# Substitutions in a nanobody against an Acidimicrobiia anti-sigma factor

The site on this anti-sigma factor from Acidimicrobiia poses a problem of mixed chemistry. Its helices and an adjoining loop present hydrophobic side chains among many acidic groups and several arginines. A binder has to cover the greasy parts without stripping water from charges it cannot pair.

Target sequence: MSEHPTAESGPPQRTVGLEIPAEFRFVSMARVAAASLAAELDPAIDDLEDLRVAVNELVGILVEAAEGGTILIRMWIEERTIHVSGRCLGEWAPTEPDQLARRILDATVDHHEIGDGAFRMLTHLSAE

Starting nanobody (VHH): QVQLVESGGGLVQAGGSLRLSCAASGFTVGNYNMAWYRQAPGKEREWVAAIIWGMDYTKYADSVKGRFTISRDNAKNTVYLQMNSLKPEDTAVYYCYVGGTPGYWGQGTQVTVSA

Structure prediction before any mutation:
């Protein structure tokens, strides 16, 4: 007789993980990975471009803060919302995003948090 | 030393066009987010347009979308704002801005749009 488990808990489904060197030339790999995951929802072109911009900014902030090492990036989808998080795996210096970076992020994603060598963001992907 | 020098402002009739230039020195424009802001008399400075480091992507405030175009010329180390279909409410001092910690402002150029 099989158990009937409760289905409410567990890790995020369809999580994609990526580690990149903390160098600006690798930021594009994070953009490509995020765009590829989002593309499975056939999103509006503007939403896809906004996502690419937000990932560019957030990962770039971590690269600037890092003192070498690697950045761990994780991304997943819940319904039509994409989540992206990143953190420095090595040492990092405190760095606040400037007003323009904050403006860009406010204009491209629904939520973002940056600090302590890490970021989290989420945004809704409208259907085409 | 970081310097931003705006030019191209002036007096123009409604419906007209102007092109602003922001000549940069002390850094390479393609490596930083660049933006135009504007400040009308008695109002707070507001963001107008941005061009993103590492990407061919631009973003615009709703009030100028479709009328203004930001661009950069890496060979001249210059960022531009092409302003078309100008309205009296576009009257402001326009500032070039480079992002960073800290960011830097230009001194501004006056744009006046007469009815």
């Amino acid at each position: 007789m099989s158990e009937h488990p409760t289905a409410e808990s567990g890790p995020p489904q369809r999580t994609v993980g990526l580690e990149i060197p903390a160098e600006f030339r690798f930021v594009s790999m994070a953009r490509v990975a995020a765009a590829s995951l989002a593309a499975e929802l056939d999103p509006a072109i503007d939403d896809l471009e906004d996502l690419r911009v937000a990932v560019n900014e957030l990962v770039g902030i971590l690269v600037e803060a890092a003192e070498g090492g690697t950045i761990l990036i994780r991304m997943w989808i819940e319904e039509r919302t994409i989540h992206v998080s990143g953190r420095c795996l090595g040492e990092w210096a405190p760095t606040e995003p400037d007003q323009l970076a904050r403006r860009i992020l406010d204009a491209t994603v629904d939520h973002h948090e940056i600090g302590d060598g890490a970021f989290r963001m989420l945004t809704h992907l409208s259907a085409e | 030393q970081v310097q931003l020098v705006e030019s191209g402002g002036g007096l123009v009739q409604a419906g007209g066009s102007l092109r602003l230039s922001c000549a940069a020195s002390g850094f390479t424009v393609g490596n930083y987010n660049m933006a135009w802001y504007r400040q009308a008399p008695g109002k707070e400075r507001e963001w107008v347009a941005a061009i993103i480091w590492g990407m061919d992507y631009t973003k615009y405030a709703d009030s100028v979308k479709g009328r203004f175009t930001i661009s950069r010329d890496n060979a001249k180390n210059t960022v531009y704002l092409q302003m078309n279909s100008l309205k009296p409410e576009d009257t402001a001092v326009y500032y070039c801005y480079v992002g960073g910690t800290p960011g830097y402002w230009g001194q501004g150029t006056q744009v006046t749009v007469s009815a």

All structures were computed, and every verdict on binding is a prediction from the modelled interface, not a measurement. Each design carried one substitution and was compared with the reference, the best design up to that point. Numbering is sequential along each chain and follows no antibody scheme.

## I52L

The I52L substitution in CDR2 was disfavored by the calculation, so the starting nanobody remained the reference. Binder Ile52 lay against target Val53 and Ile104, and leucine touched the same pair. The contacts do not explain the loss, although isoleucine's β-branched shape may have fitted better.

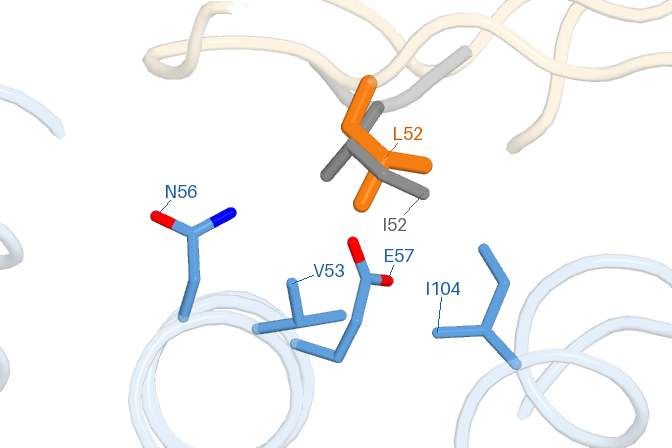
I52L is shown with the old side chain in gray, the new one in orange, and target Val53, Asn56, Glu57 and Ile104 in blue. Throughout, dashed lines are the polar contacts of just the one model drawn; the discussion ignores those that don't recur across predictions.

## W53R

W53R, also in CDR2, was predicted to improve binding and became the reference. The tryptophan had covered target Phe24, Val27, Asn56 and Gly60. Arginine gave up that packing, kept the backbone hydrogen bond to Asn56, and formed salt bridges with target Glu57 and Glu64. Pairing with these acids probably outweighed both the lost packing and a lost hydrogen bond from binder Tyr97 to target Asp98.

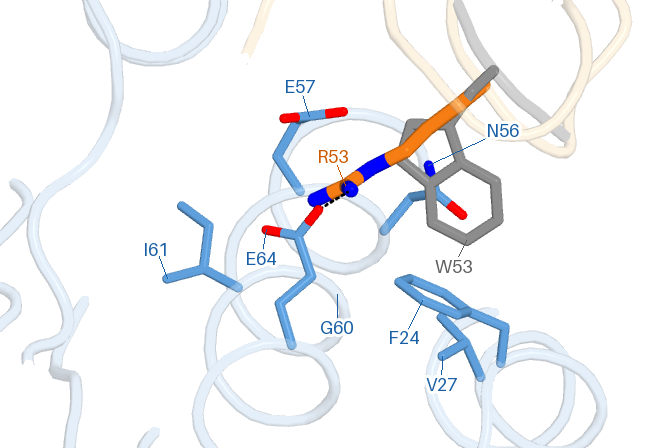
W53R is shown among target Phe24, Val27, Asn56, Glu57, Gly60 and Glu64.

## A50V

With A50V in CDR2, predicted binding was essentially unchanged, and the reference stood. Binder Ala50 only grazed target Leu100, whereas valine rested against it. That small gain in hydrophobic contact was apparently too little to matter.

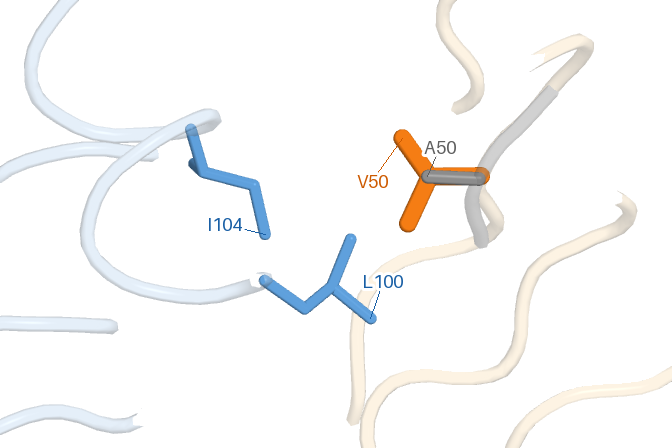
A50V is shown beside target Leu100 and Ile104.

## M55I

The calculation was indifferent to M55I, which was not kept. Binder Met55 in CDR2 stretched across target Arg31, Arg52, Val53 and Asn56, while the shorter isoleucine reached only Asn56. A new contact between binder Lys59 and target Thr108 may have compensated, or the methionine's extra contacts may have been worth little.

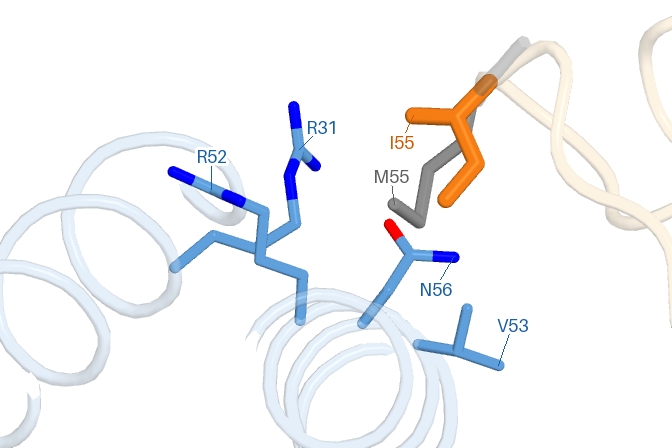
M55I is shown with target Arg31, Arg52, Val53 and Asn56.

## Y57H

The Y57H design outperformed the reference in silico and replaced it. Binder Tyr57 in CDR2 had leaned on target Glu49 and Val53 and hydrogen-bonded to target Asp50. Histidine kept the packing but lost the bond, so the contacts offer no clear reason for the gain. A smaller polar ring may simply suit this acidic edge.

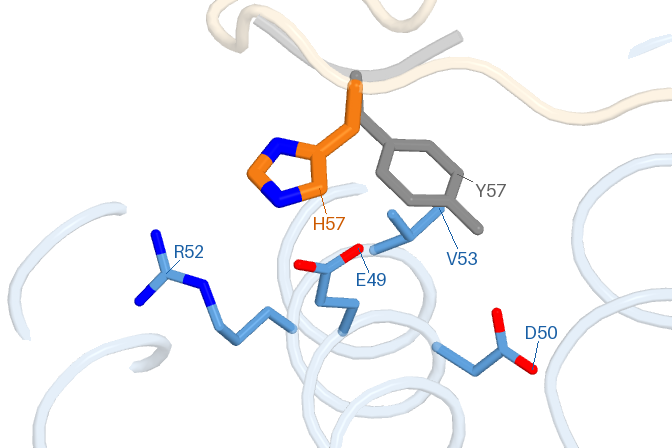
Y57H is shown near target Glu49, Asp50, Arg52 and Val53.

## I52F

I52F was predicted to impair binding and was discarded. Phenylalanine met target Val53 and Ile104, just as isoleucine had, while binder Tyr97 lost a hydrogen bond it had been making to target Gln99. Together with the leucine result, this suggests that binder position 52 depends on shape as well as hydrophobicity.

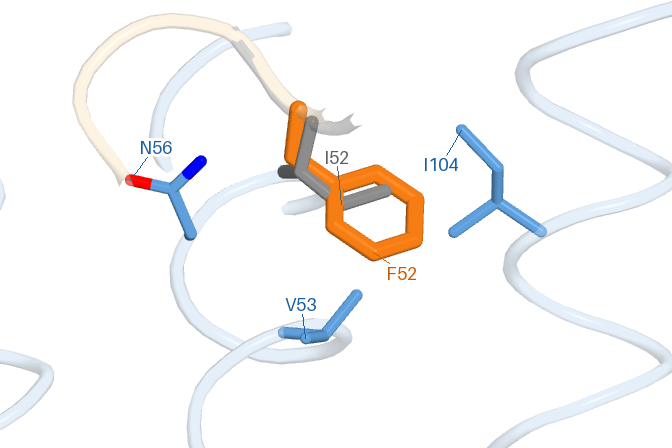
I52F is shown against target Val53, Asn56 and Ile104.

## P102L

In CDR3, P102L performed on a par with the reference in silico, and proline stayed. Neither side chain made lasting contact with the target, which fits the result. The hydrogen bond from binder Tyr97 to target Gln99 disappeared here too, without evident cost.

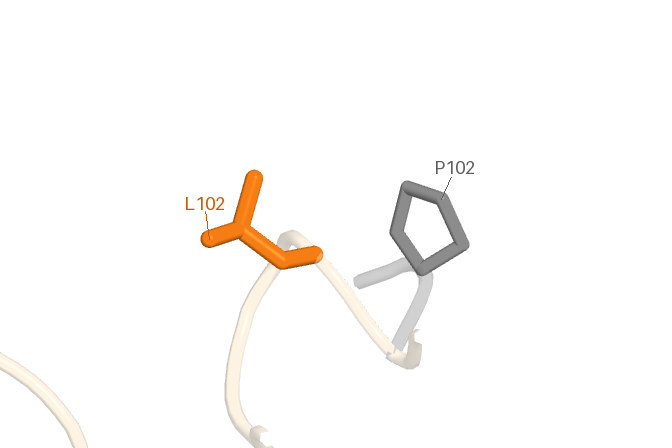
P102L is shown with the old binder laid onto the new pose and no target residue near enough to draw.

## Y97S

The calculation disfavored Y97S, and the tyrosine was retained. Binder Tyr97 in CDR3 lay over target Gln99 and Leu100 and hydrogen-bonded to Gln99, whereas serine held no persistent contact. Since that bond had seemed dispensable in the P102L design, losing the ring's packing is the likelier cause.

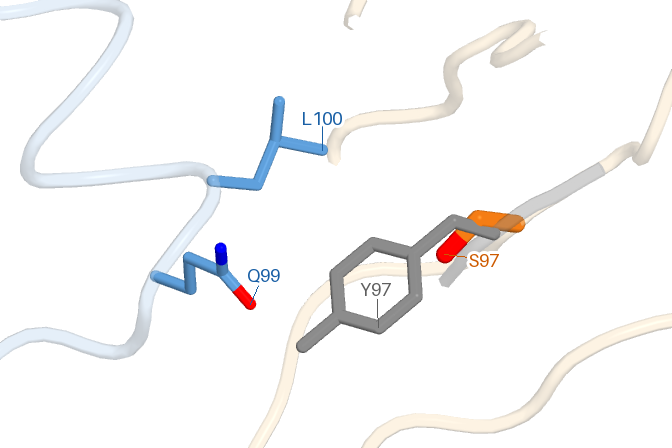
Y97S is shown with target Gln99 and Leu100.

## A35G

A35G in CDR1 left predicted binding about where it was and was not carried forward. Removing the methyl group nearly abolished this position's contact with target Leu100, and binder Tyr97 again lost its bond to target Gln99. Binder Trp105 meanwhile settled against that glutamine, perhaps offsetting a small loss.

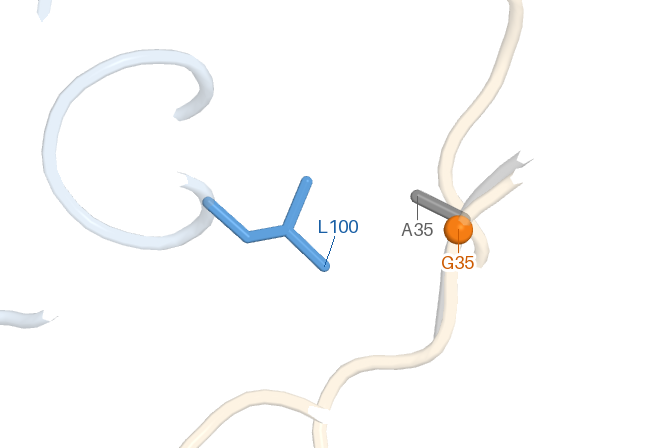
A35G is shown next to target Leu100.

## A50W

A50W was favored by the calculation and joined W53R and Y57H in the reference. Where alanine had scarcely reached target Leu100, the indole spread over target Leu100, Arg103 and Ile104. This broad coverage of the helix plausibly explains why tryptophan helped when valine, which reached only Leu100, had not.

The polar contacts shifted as well. Binder Tyr37 gained a hydrogen bond to target Gln99, binder Tyr97 switched its bond from target Gln99 to Asp98, and binder Lys59 lost its salt bridge with target Asp50.

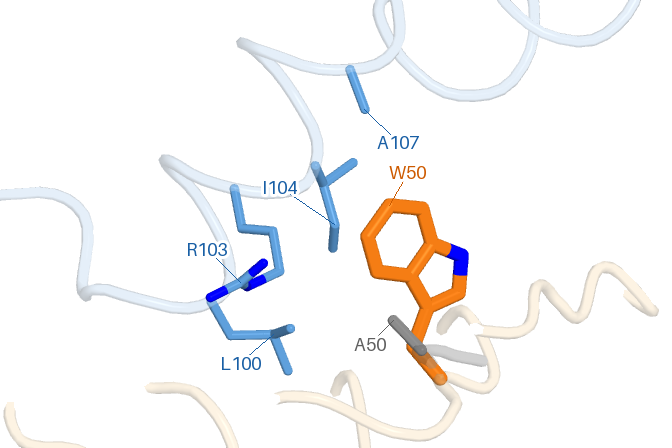
A50W is shown with target Leu100, Arg103, Ile104 and Ala107.

## R53N

The R53N design underperformed in silico by a wide margin, so arginine stayed. In the reference, binder Arg53 lay along target Phe24 and Gly60, made a backbone hydrogen bond to Asn56, and paired with Glu64. Asparagine offered only a hydrogen bond to Asn56, and binder Tyr37 lost its bond to target Gln99. Short and neutral, asparagine supplied neither tryptophan's bulk nor arginine's reach and charge, which probably accounts for the large drop.

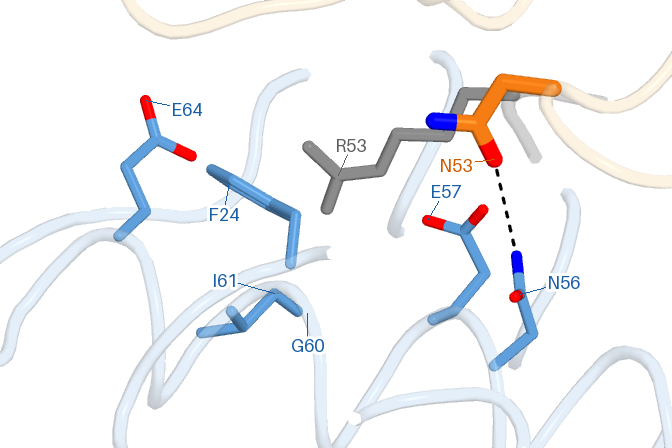
R53N is shown among target Phe24, Asn56, Glu57, Gly60 and Glu64.

## T101S

T101S in CDR3 was neither favored nor disfavored by the calculation, leaving the reference in place. Threonine brushed target Thr95 and Glu96, while serine hydrogen-bonded to the Glu96 backbone. Such a bond may gain little when it merely replaces one to water.

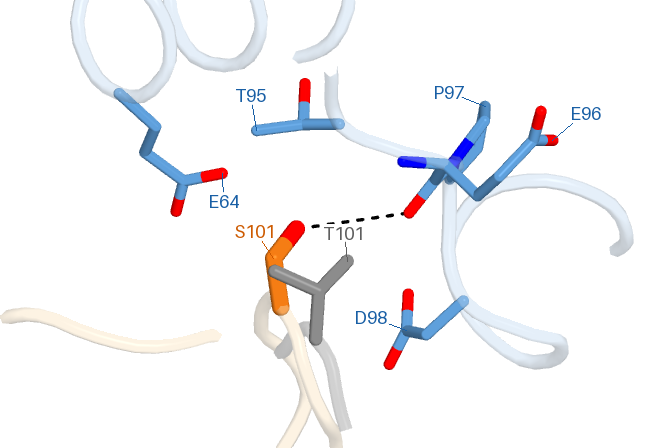
T101S is shown near target Glu64, Thr95, Glu96, Pro97 and Asp98.

## G100K

Predicted binding hardly moved with G100K in CDR3, and the substitution was not kept. Like glycine, lysine only skimmed target Asp98, so its charge found no salt bridge. Binder Tyr37 lost its hydrogen bond to target Gln99 with no apparent penalty.

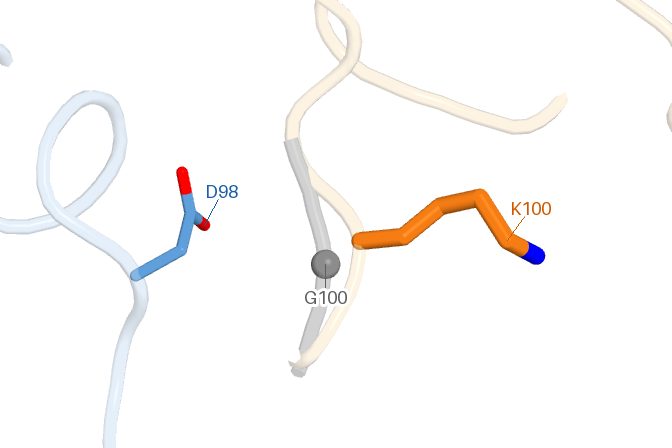
G100K is shown beside target Asp98.

## G99K

One residue earlier, G99K was predicted to impair binding and was dropped. Binder Gly99 had made only glancing contact with target Asp98 and Leu100, whereas lysine pressed on Asp98 and formed a salt bridge with target Glu64. Elsewhere, binder His57 gained a hydrogen bond to target Glu49, and binder Trp105 met target Gln99 as binder Tyr37 lost its bond there.

These mostly added contacts do not explain the result. Lysine may have strained a loop that needed glycine, or competed with binder Arg53 for the same glutamate.

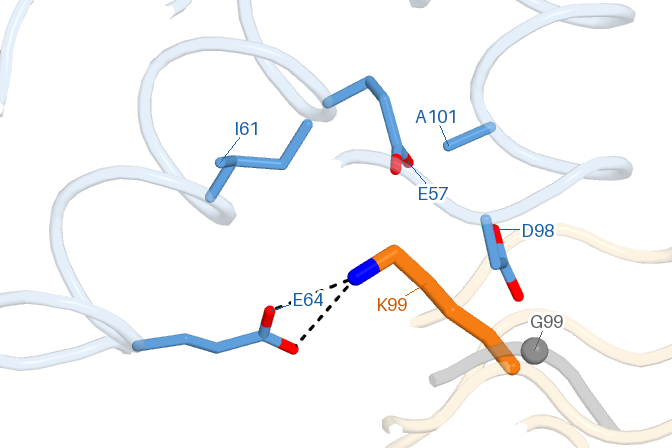
G99K is shown with target Glu57, Ile61, Glu64, Asp98 and Ala101.

## G100D

The G100D design roughly matched the reference in silico and did not replace it. Glycine's faint contact with target Asp98 gave way to a carboxylate near target Glu64. Like charges should repel, but water may have screened them, since neither lysine nor aspartate made a clear difference here.

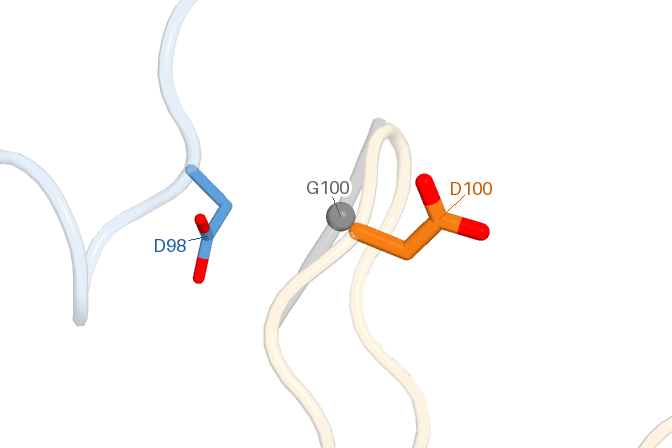
G100D is shown beside target Asp98.

## W53R, Y57H and A50W together

The best design overall carried W53R, Y57H and A50W, all in CDR2. It far outperformed the starting nanobody in silico, and its interface was predicted with confidence.

Final sequence: QVQLVESGGGLVQAGGSLRLSCAASGFTVGNYNMAWYRQAPGKEREWVAWIIRGMDHTKYADSVKGRFTISRDNAKNTVYLQMNSLKPEDTAVYYCYVGGTPGYWGQGTQVTVSA

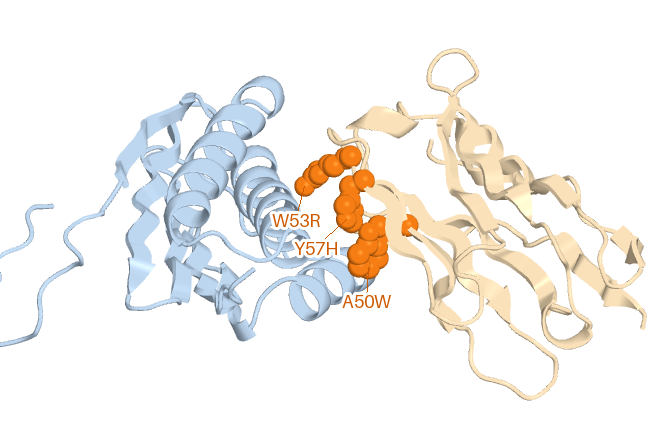
The whole final complex is shown with the target in pale blue, the binder in pale orange, and the A50W, W53R and Y57H side chains as orange spheres.

## What this target wants from a binder

The predictions favor broad hydrophobic coverage of target Val53, Leu100 and Ile104. On the binder, that means a large aromatic at position 50, isoleucine at 52 and the tyrosine ring at 97. Binder Asn33, Tyr37 and Trp47 added contacts around this core, although they were never varied.

Among the target's acids, the predictions favor a long, positive side chain at binder position 53, able to lie along target Phe24 and Gly60 and reach Glu64. They also prefer histidine to tyrosine at binder position 57. Binder positions 35, 55 and 100 to 102 tolerated the substitutions tried.

The changes to avoid in the binder, by these calculations, are leucine or phenylalanine at 52, a short polar residue at 53 or 97, and lysine in place of Gly99. An extra salt bridge or hydrogen bond did not by itself ensure better predicted binding.